Side-chain preferences of a nanobody designed against an Elizabethkingia anophelis protein

The target was a heme-degrading domain-containing protein from Elizabethkingia anophelis. Its site spanned helices, loops and strands, and mixed aromatic and other nonpolar side chains with polar and charged ones. All structures and binding effects described here were computed, not measured.

Target sequence: MEIINLEQFNNRIAFEIGTKVIDLAKSRNQYIAIEIIRLNHTVFLYVDDTLSMDKNNWLRRKSNVSKQFGRSSLSVKNSLLNSNTTLYEKYGLNENDYTAKGGSIPIFVKEAGMVALITVSGLQDEEDHNIIIEALENYLK

Starting nanobody sequence: QVQLVESGGGLVQAGGSLRLSCAASGSTGNILERGWYRQAPGKQRELVAAIFFSGSIYYADSVKGRFTLSRDNAKNTVYLQMNSLKPEDTAVYYCNVYRNTSYWGQGTQVTVSS

In silico complex, binder last:
């Protein structure tokens, strides 16, 4: 899934989706950090006690990629791997601010465009990406 | 499917200018990235300029200040204005868009004579 499409988005929906991701991780005995941002302002943030955001800035660096490219950070990673290149080599994007690893997905609302970014860290990057999708599928039932 | 048609290539003297156009047709909703690549004989294809989803624009160091990428959303068209052309700009120029995968034009030849 390169993007998330919703009929509407607001701060309560962000809270509901965010807690579904946390609950899914907890049910799997997994520890995550999760952030949902509306453009440049955070509307949901949770970091398990076993994690530290300060070491690597994974949430910010992943969300910068999905914001820049309008698609999931995993999709960008796969494109770079298929072309045997890096963000810096191809686009001049510094790794201090950008990381092409799975776990960030932009949220779109019809006729409003991109309204938010949802980002997870703490697992393997493909698992960070997939837990968002799985939680969202359960939320939209 | 996205179909891409390039135009505007040709032969020009060093110091001259050309404007390349790339018109997109077909399923053009949700195009996330548009740009131009080039490939000189015996070289790998390289990115020249791209417009990202964010609206920011990348230029390769070799063309900064000389080339300008722009778009006309009403015509689904991107343009590459190439000024102060040099013989080393001689290449086949390819239009590229990313939607769900990369789509490529057939290429247009640009030849800069000394």
């Amino acid at each position: 899934m390169e993007i998330i499409n919703l009929e509407q988005f607001n701060n309560r929906i962000a809270f509901e989706i965010g807690t579904k991701v946390i609950d899914l991780a907890k049910s799997r005995n997994q520890y995550i950090a999760i952030e949902i941002i509306r453009l440049n302002h955070t509307v949901f943030l949770y970091v398990d006690d076993t994690l530290s955001m300060d070491k690597n800035n994974w949430l910010r660096r992943k969300s910068n990629v999905s914001k820049q490219f309008g698609r999931s950070s995993l999709s960008v990673k796969n494109s770079l791997l298929n072309s045997n290149t890096t963000l810096y080599e191809k686009y001049g994007l510094n790794e201090n601010d950008y990381t092409a690893k799975g776990g960030s997905i932009p949220i779109f609302v019809k006729e409003a465009g991109m309204v938010a970014l949802i980002t997870v860290s703490g697992l393997q990057d493909e698992e960070d990406h997939n837990i968002i999708i799985e939680a969202l599928e359960n939320y939209l039932k | 499917q996205v179909q891409l048609v390039e135009s505007g290539g040709g032969l020009v003297q060093a110091g001259g200018s050309l404007r390349l156009s790339c018109a997109a047709s077909g399923s053009t909703g949700n195009i996330l990235e548009r740009g131009w690549y080039r490939q000189a004989p015996g070289k790998q294809r390289e990115l020249v300029a791209a417009i990202f989803f964010s609206g920011s624009i990348y230029y390769a160091d070799s063309v900064k200040g000389r080339f300008t990428l722009s778009r006309d959303n009403a015509k689904n068209t991107v343009y590459l204005q190439m000024n102060s052309l040099k013989p080393e700009d001689t290449a086949v120029y390819y239009c590229n868009v990313y939607r769900n995968t990369s789509y490529w034009g057939q290429g247009t030849q640009v030849t800069v004579s000394s």

In the starting model, the binder's CDR1 met target Arg71 and Tyr91, and CDR3 met Glu2 and Arg71. CDR2 covered target Gln68 to Gly70, Tyr91, Phe108 and Met114, while the framework reached Lys90 and Tyr91. Each mutant was made from, and compared with, the template, meaning the best design so far. All edits were to the binder.

Swapping in Leu32→Tyr in CDR1 gave a much stronger predicted binder, which became the template. Leucine had rested against target Arg71, and tyrosine extended that contact to Gly70, although binder Tyr98 lost its hydrogen bond to Arg71. The broad ring probably covered this loop better.

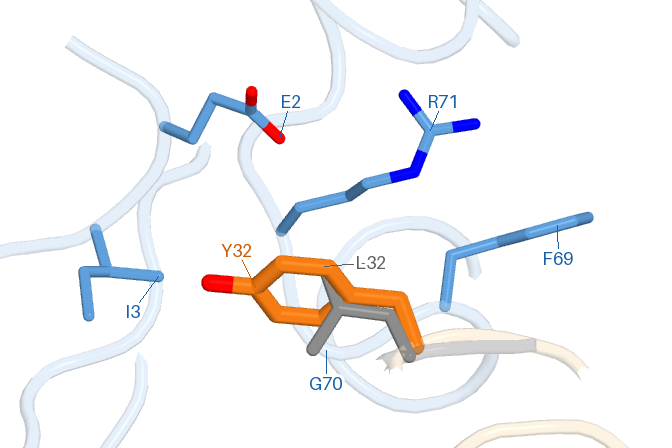
Leu32→Tyr is shown near target Gly70 and Arg71, with the old side chain gray, the new one orange and target residues blue. Each close-up shows one of several predicted models, with close polar atoms joined by dashes; a bond that most other predictions lack is treated as absent in the text.

The binder bearing Phe52→Tyr in CDR2 was predicted to stick far worse than the template. Phenylalanine had nestled against target Gln68, Phe69 and Tyr91, whereas the mutant could not be placed reliably. This largely aromatic patch may have had no room or partner for a hydroxyl.

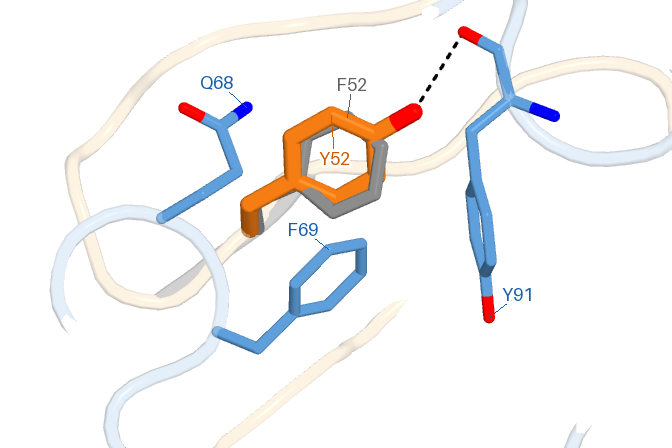
Phe52→Tyr is shown with target Gln68, Phe69 and Tyr91.

Tyr58→Asp in CDR2 counted as a heavy loss for predicted binding. Tyrosine had lain against target Tyr91, and with aspartate the binding arrangement became uncertain. A short, charged side chain was probably a poor substitute for contact between rings.

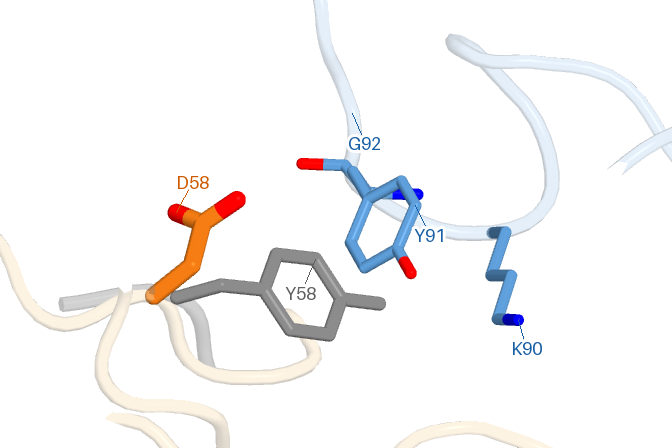
Tyr58→Asp is shown with target Lys90, Tyr91 and Gly92.

With Tyr98→Asn in CDR3, the modelled binder held the target far less firmly. Tyrosine had leaned on target Arg71, and the mutant yielded no dependable complex. Aromatic rings pair well with arginine's flat, positive group, an interaction the small amide presumably could not replace.

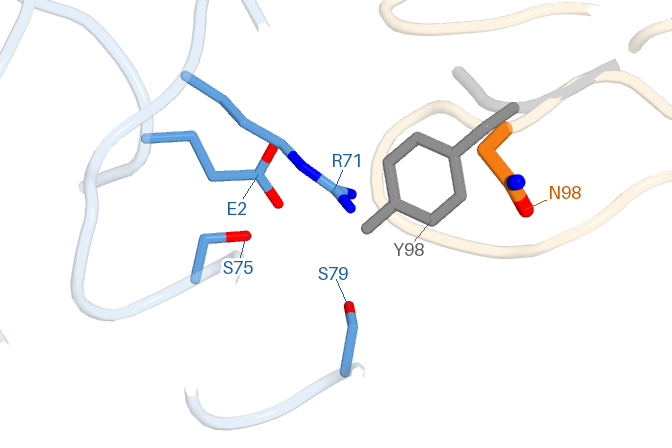
Tyr98→Asn is shown with target Glu2, Arg71, Ser75 and Ser79.

As for Ser56→His in CDR2, the binder ended up with weaker predicted binding. Serine and histidine both formed a hydrogen bond to target Gln68, so the contacts did not explain the decline.

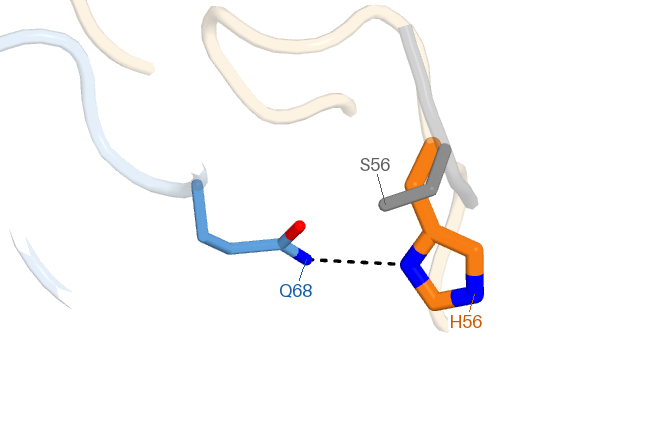
Ser56→His is shown beside target Gln68.

Introducing Tyr58→Glu left a much weaker predicted binder. The ring that had met target Tyr91 was gone, and the mutant's position on the target was unresolved. Glutamate's extra length did not overcome the problem seen with aspartate, suggesting that an acid was unsuitable here despite the nearby target Lys90.

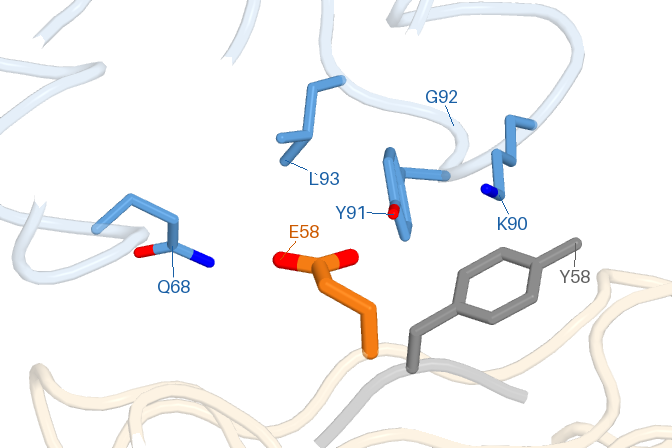
Tyr58→Glu is shown with target Lys90, Tyr91, Gly92 and Leu93.

The binder carrying Phe53→Trp in CDR2 was expected to stick less well than the template. Like phenylalanine, tryptophan touched target Phe69, Gly70, Phe108 and Met114. It gained no new partner, and its bulk may have been harder to accommodate, though the contacts themselves showed no cause.

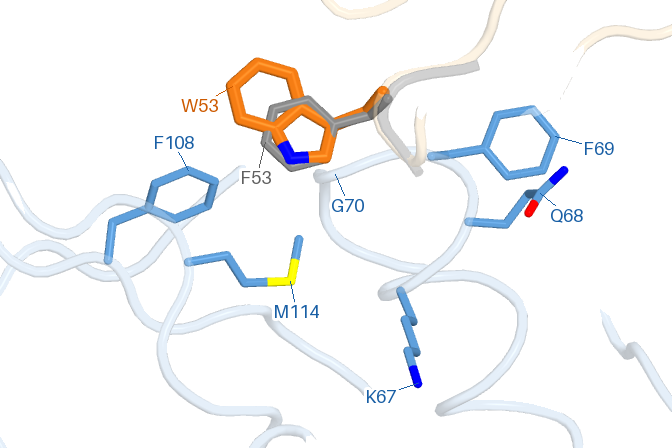
Phe53→Trp is shown with target Phe69, Gly70, Phe108 and Met114.

Glu33→Val in CDR1 was a major setback for computed binding. Glutamate had both touched target Tyr91 and formed a hydrogen bond to it. Valine touched Tyr91 and Phe69 but could not make that bond, and the bond from binder Tyr37 to target Lys90 also disappeared. Binder Phe52, Tyr58 and Tyr98 gained contacts with target Leu93, Gly92 and Phe69, respectively, but the added packing apparently did not make up for the lost polar interactions.

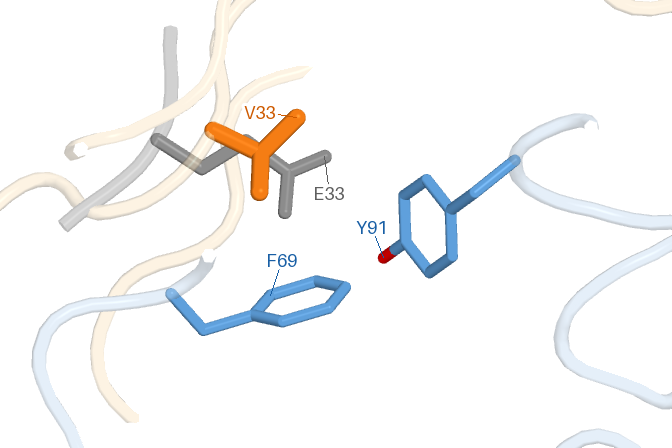
Glu33→Val is shown with target Phe69 and Tyr91.

With Glu33→Asn, the binder's predicted hold on the target was far looser. No trustworthy arrangement replaced the one in which glutamate bonded to target Tyr91. Asparagine can form hydrogen bonds but is shorter and neutral, so reach, charge or both probably mattered.

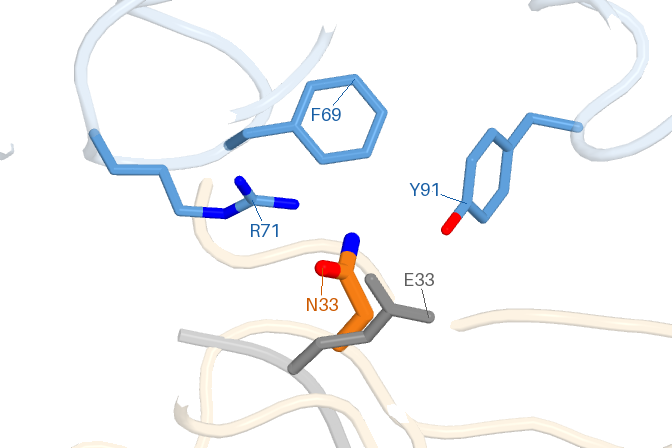
Glu33→Asn is shown with target Phe69, Arg71 and Tyr91.

In the case of Phe52→His, modelled binding ended up far worse. The mutant could not be positioned with confidence, leaving the fate of the contacts with target Gln68, Phe69 and Tyr91 unknown. Histidine, like tyrosine, kept a ring while adding polarity, which suggested that this patch preferred a nonpolar partner.

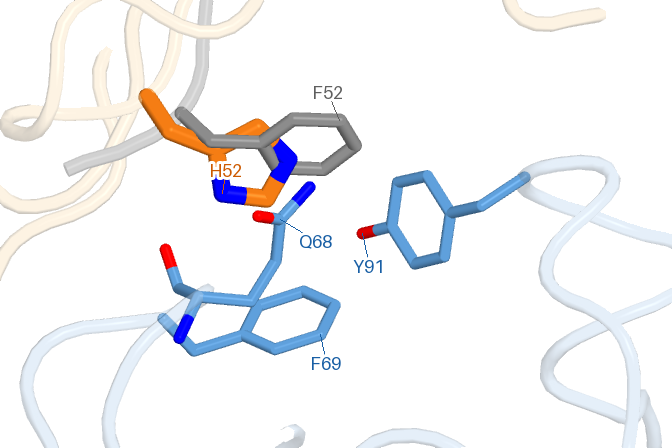
Phe52→His is shown with target Gln68, Phe69 and Tyr91, with the mutant laid onto the earlier design's pose.

Swapping in Tyr32→Asp produced a far weaker predicted binder. Tyrosine had covered target Gly70 and Arg71, and the aspartate mutant had no well-defined placement. Any attraction to the positive arginine seemed insufficient to replace the ring's surface.

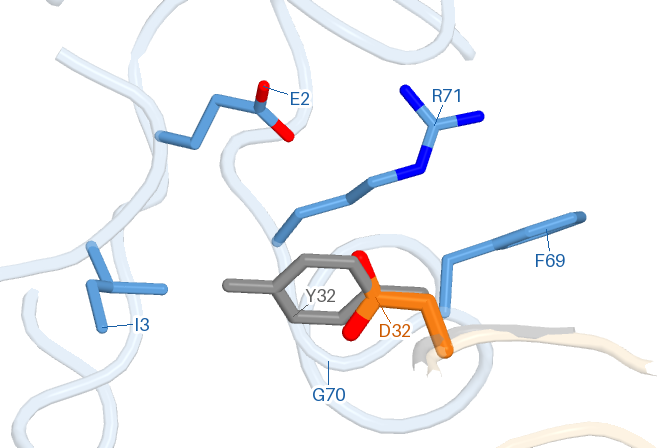
Tyr32→Asp is shown near target Gly70 and Arg71, with the mutant superimposed on the earlier design's pose.

The binder bearing Tyr58→His was predicted to stick better than the template and replaced it, carrying Tyr32 forward. Histidine preserved the contact with target Tyr91 and added hydrogen bonds to the backbone of Lys90 and Tyr91. Unlike the acids tried here, it offered a compact ring able to donate hydrogen bonds, which plausibly accounted for the gain.

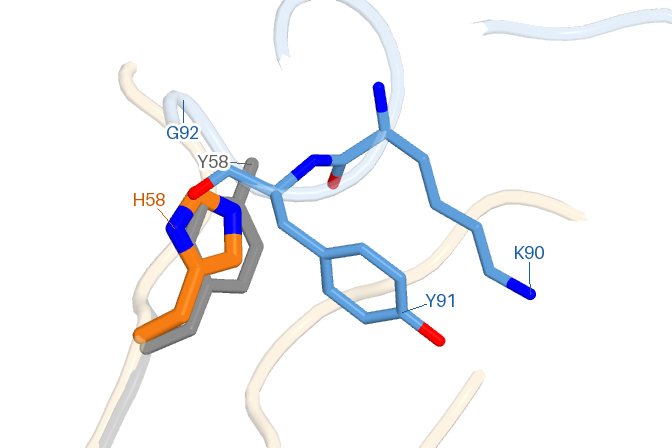
Tyr58→His is shown with target Lys90, Tyr91 and Gly92.

Gly29→Thr in CDR1 counted as a loss for predicted binding. Neither residue touched the target consistently, so the contacts offered no explanation. Glycine may have allowed a loop shape that branched threonine resisted.

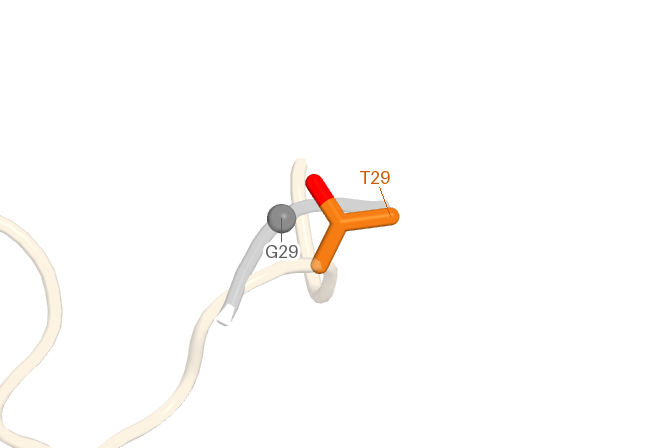
Gly29→Thr is shown with no target residue close enough to be drawn.

With Tyr32→Thr, the modelled binder held the target much less firmly. In the current template, tyrosine lay against target Ile3, Gly70 and Arg71, whereas threonine only grazed Phe69, Gly70 and Arg71. Together with the leucine and aspartate results, this pointed to a preference for a large aromatic side chain.

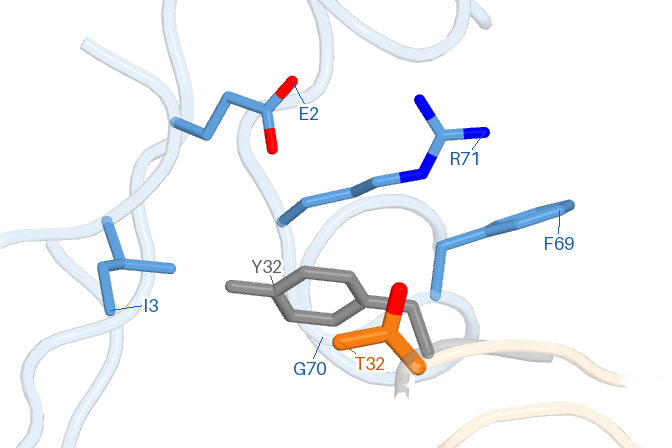
Tyr32→Thr is shown with target Ile3, Phe69, Gly70 and Arg71.

As for Glu33→Ser, the binder was predicted to bind far worse. Glutamate had supplied a hydrogen bond and packing to target Tyr91, and the mutant gave no reliable complex. Like valine and asparagine, serine presumably lacked the necessary length or charge.

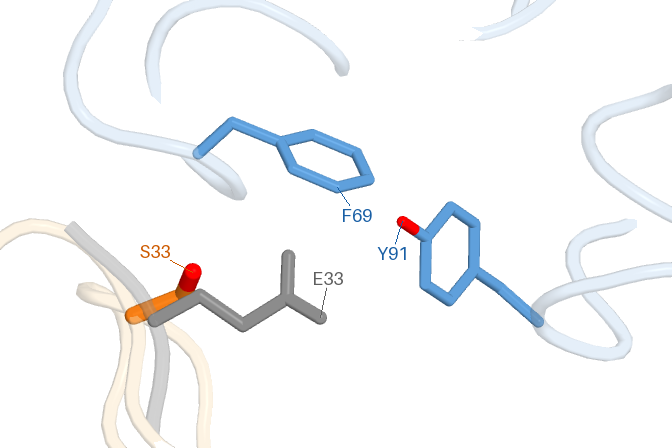
Glu33→Ser is shown with target Phe69 and Tyr91.

Introducing Phe52→Leu left an about equally good predicted binder, and the template kept phenylalanine. Leucine maintained the contacts with target Gln68, Phe69 and Tyr91. Set against tyrosine and histidine, this implied that nonpolar character mattered more here than an aromatic ring.

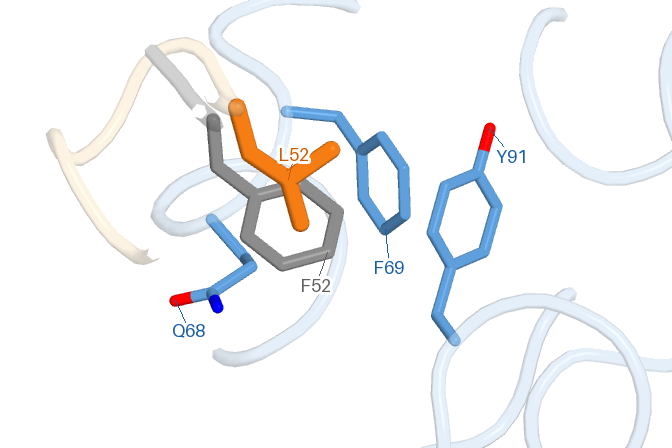
Phe52→Leu is shown with target Gln68, Phe69 and Tyr91.

The binder carrying Phe53→Leu was expected to stick better than the template, and the edit was kept. Phenylalanine had touched target Phe69, Gly70, Phe108 and Met114, with a hydrogen bond between its backbone and that of Gln68. Leucine retained only the Phe108 contact. Meanwhile, binder Ser54 reached target Met114 and exchanged its backbone-to-backbone bond with Gln68 for another hydrogen bond to that residue's backbone. Binder Tyr32 gave up target Ile3 and Gly70 for Glu2. Since the larger tryptophan had fared worse, a smaller side chain may have let its neighbours settle more favorably, although the contacts alone did not establish this.

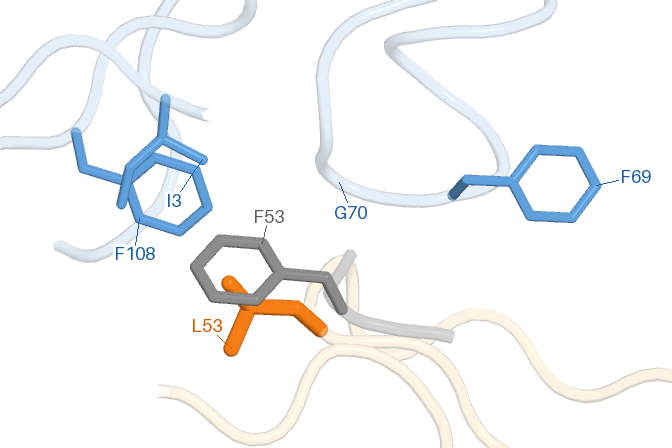
Phe53→Leu is shown with target Ile3, Phe69, Gly70 and Phe108, with the old binder laid onto the new pose.

The best design overall combined Leu32→Tyr, Tyr58→His and Phe53→Leu. It was predicted to bind far better than the starting nanobody, and its interface was modelled with confidence.

Final nanobody sequence: QVQLVESGGGLVQAGGSLRLSCAASGSTGNIYERGWYRQAPGKQRELVAAIFLSGSIHYADSVKGRFTLSRDNAKNTVYLQMNSLKPEDTAVYYCNVYRNTSYWGQGTQVTVSS

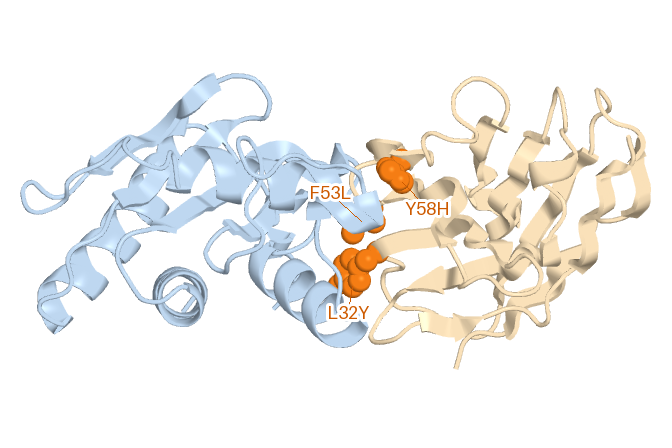
The whole final complex is shown with the target pale blue, the binder pale orange and the side chains that differ from the start as orange spheres.

The predictions favored a binder that engaged both target Arg71 and target Tyr91. At Arg71, they favored aromatic rings at binder positions 32 and 98, both tyrosines in the final design. At Tyr91, they favored a long, acidic hydrogen-bond partner, Glu33, and a ring at position 58, preferably a histidine that also bonded to the target backbone. Binder framework residues Tyr37 and Leu47 supported this region around target Lys90, but were never varied.

Elsewhere in CDR2, the predictions favored nonpolar phenylalanine or leucine at position 52, against target Gln68, Phe69 and Tyr91, and the moderately sized leucine at position 53, against target Phe108. Binder Ser54 and Ser56 completed the contact with Gln68. The most costly choices in the models were short side chains at 32 or 98, shorter neutral replacements for Glu33, polar rings at 52 and acids at 58. Tryptophan at 53, histidine at 56 and threonine at 29 were also disfavored, though less severely.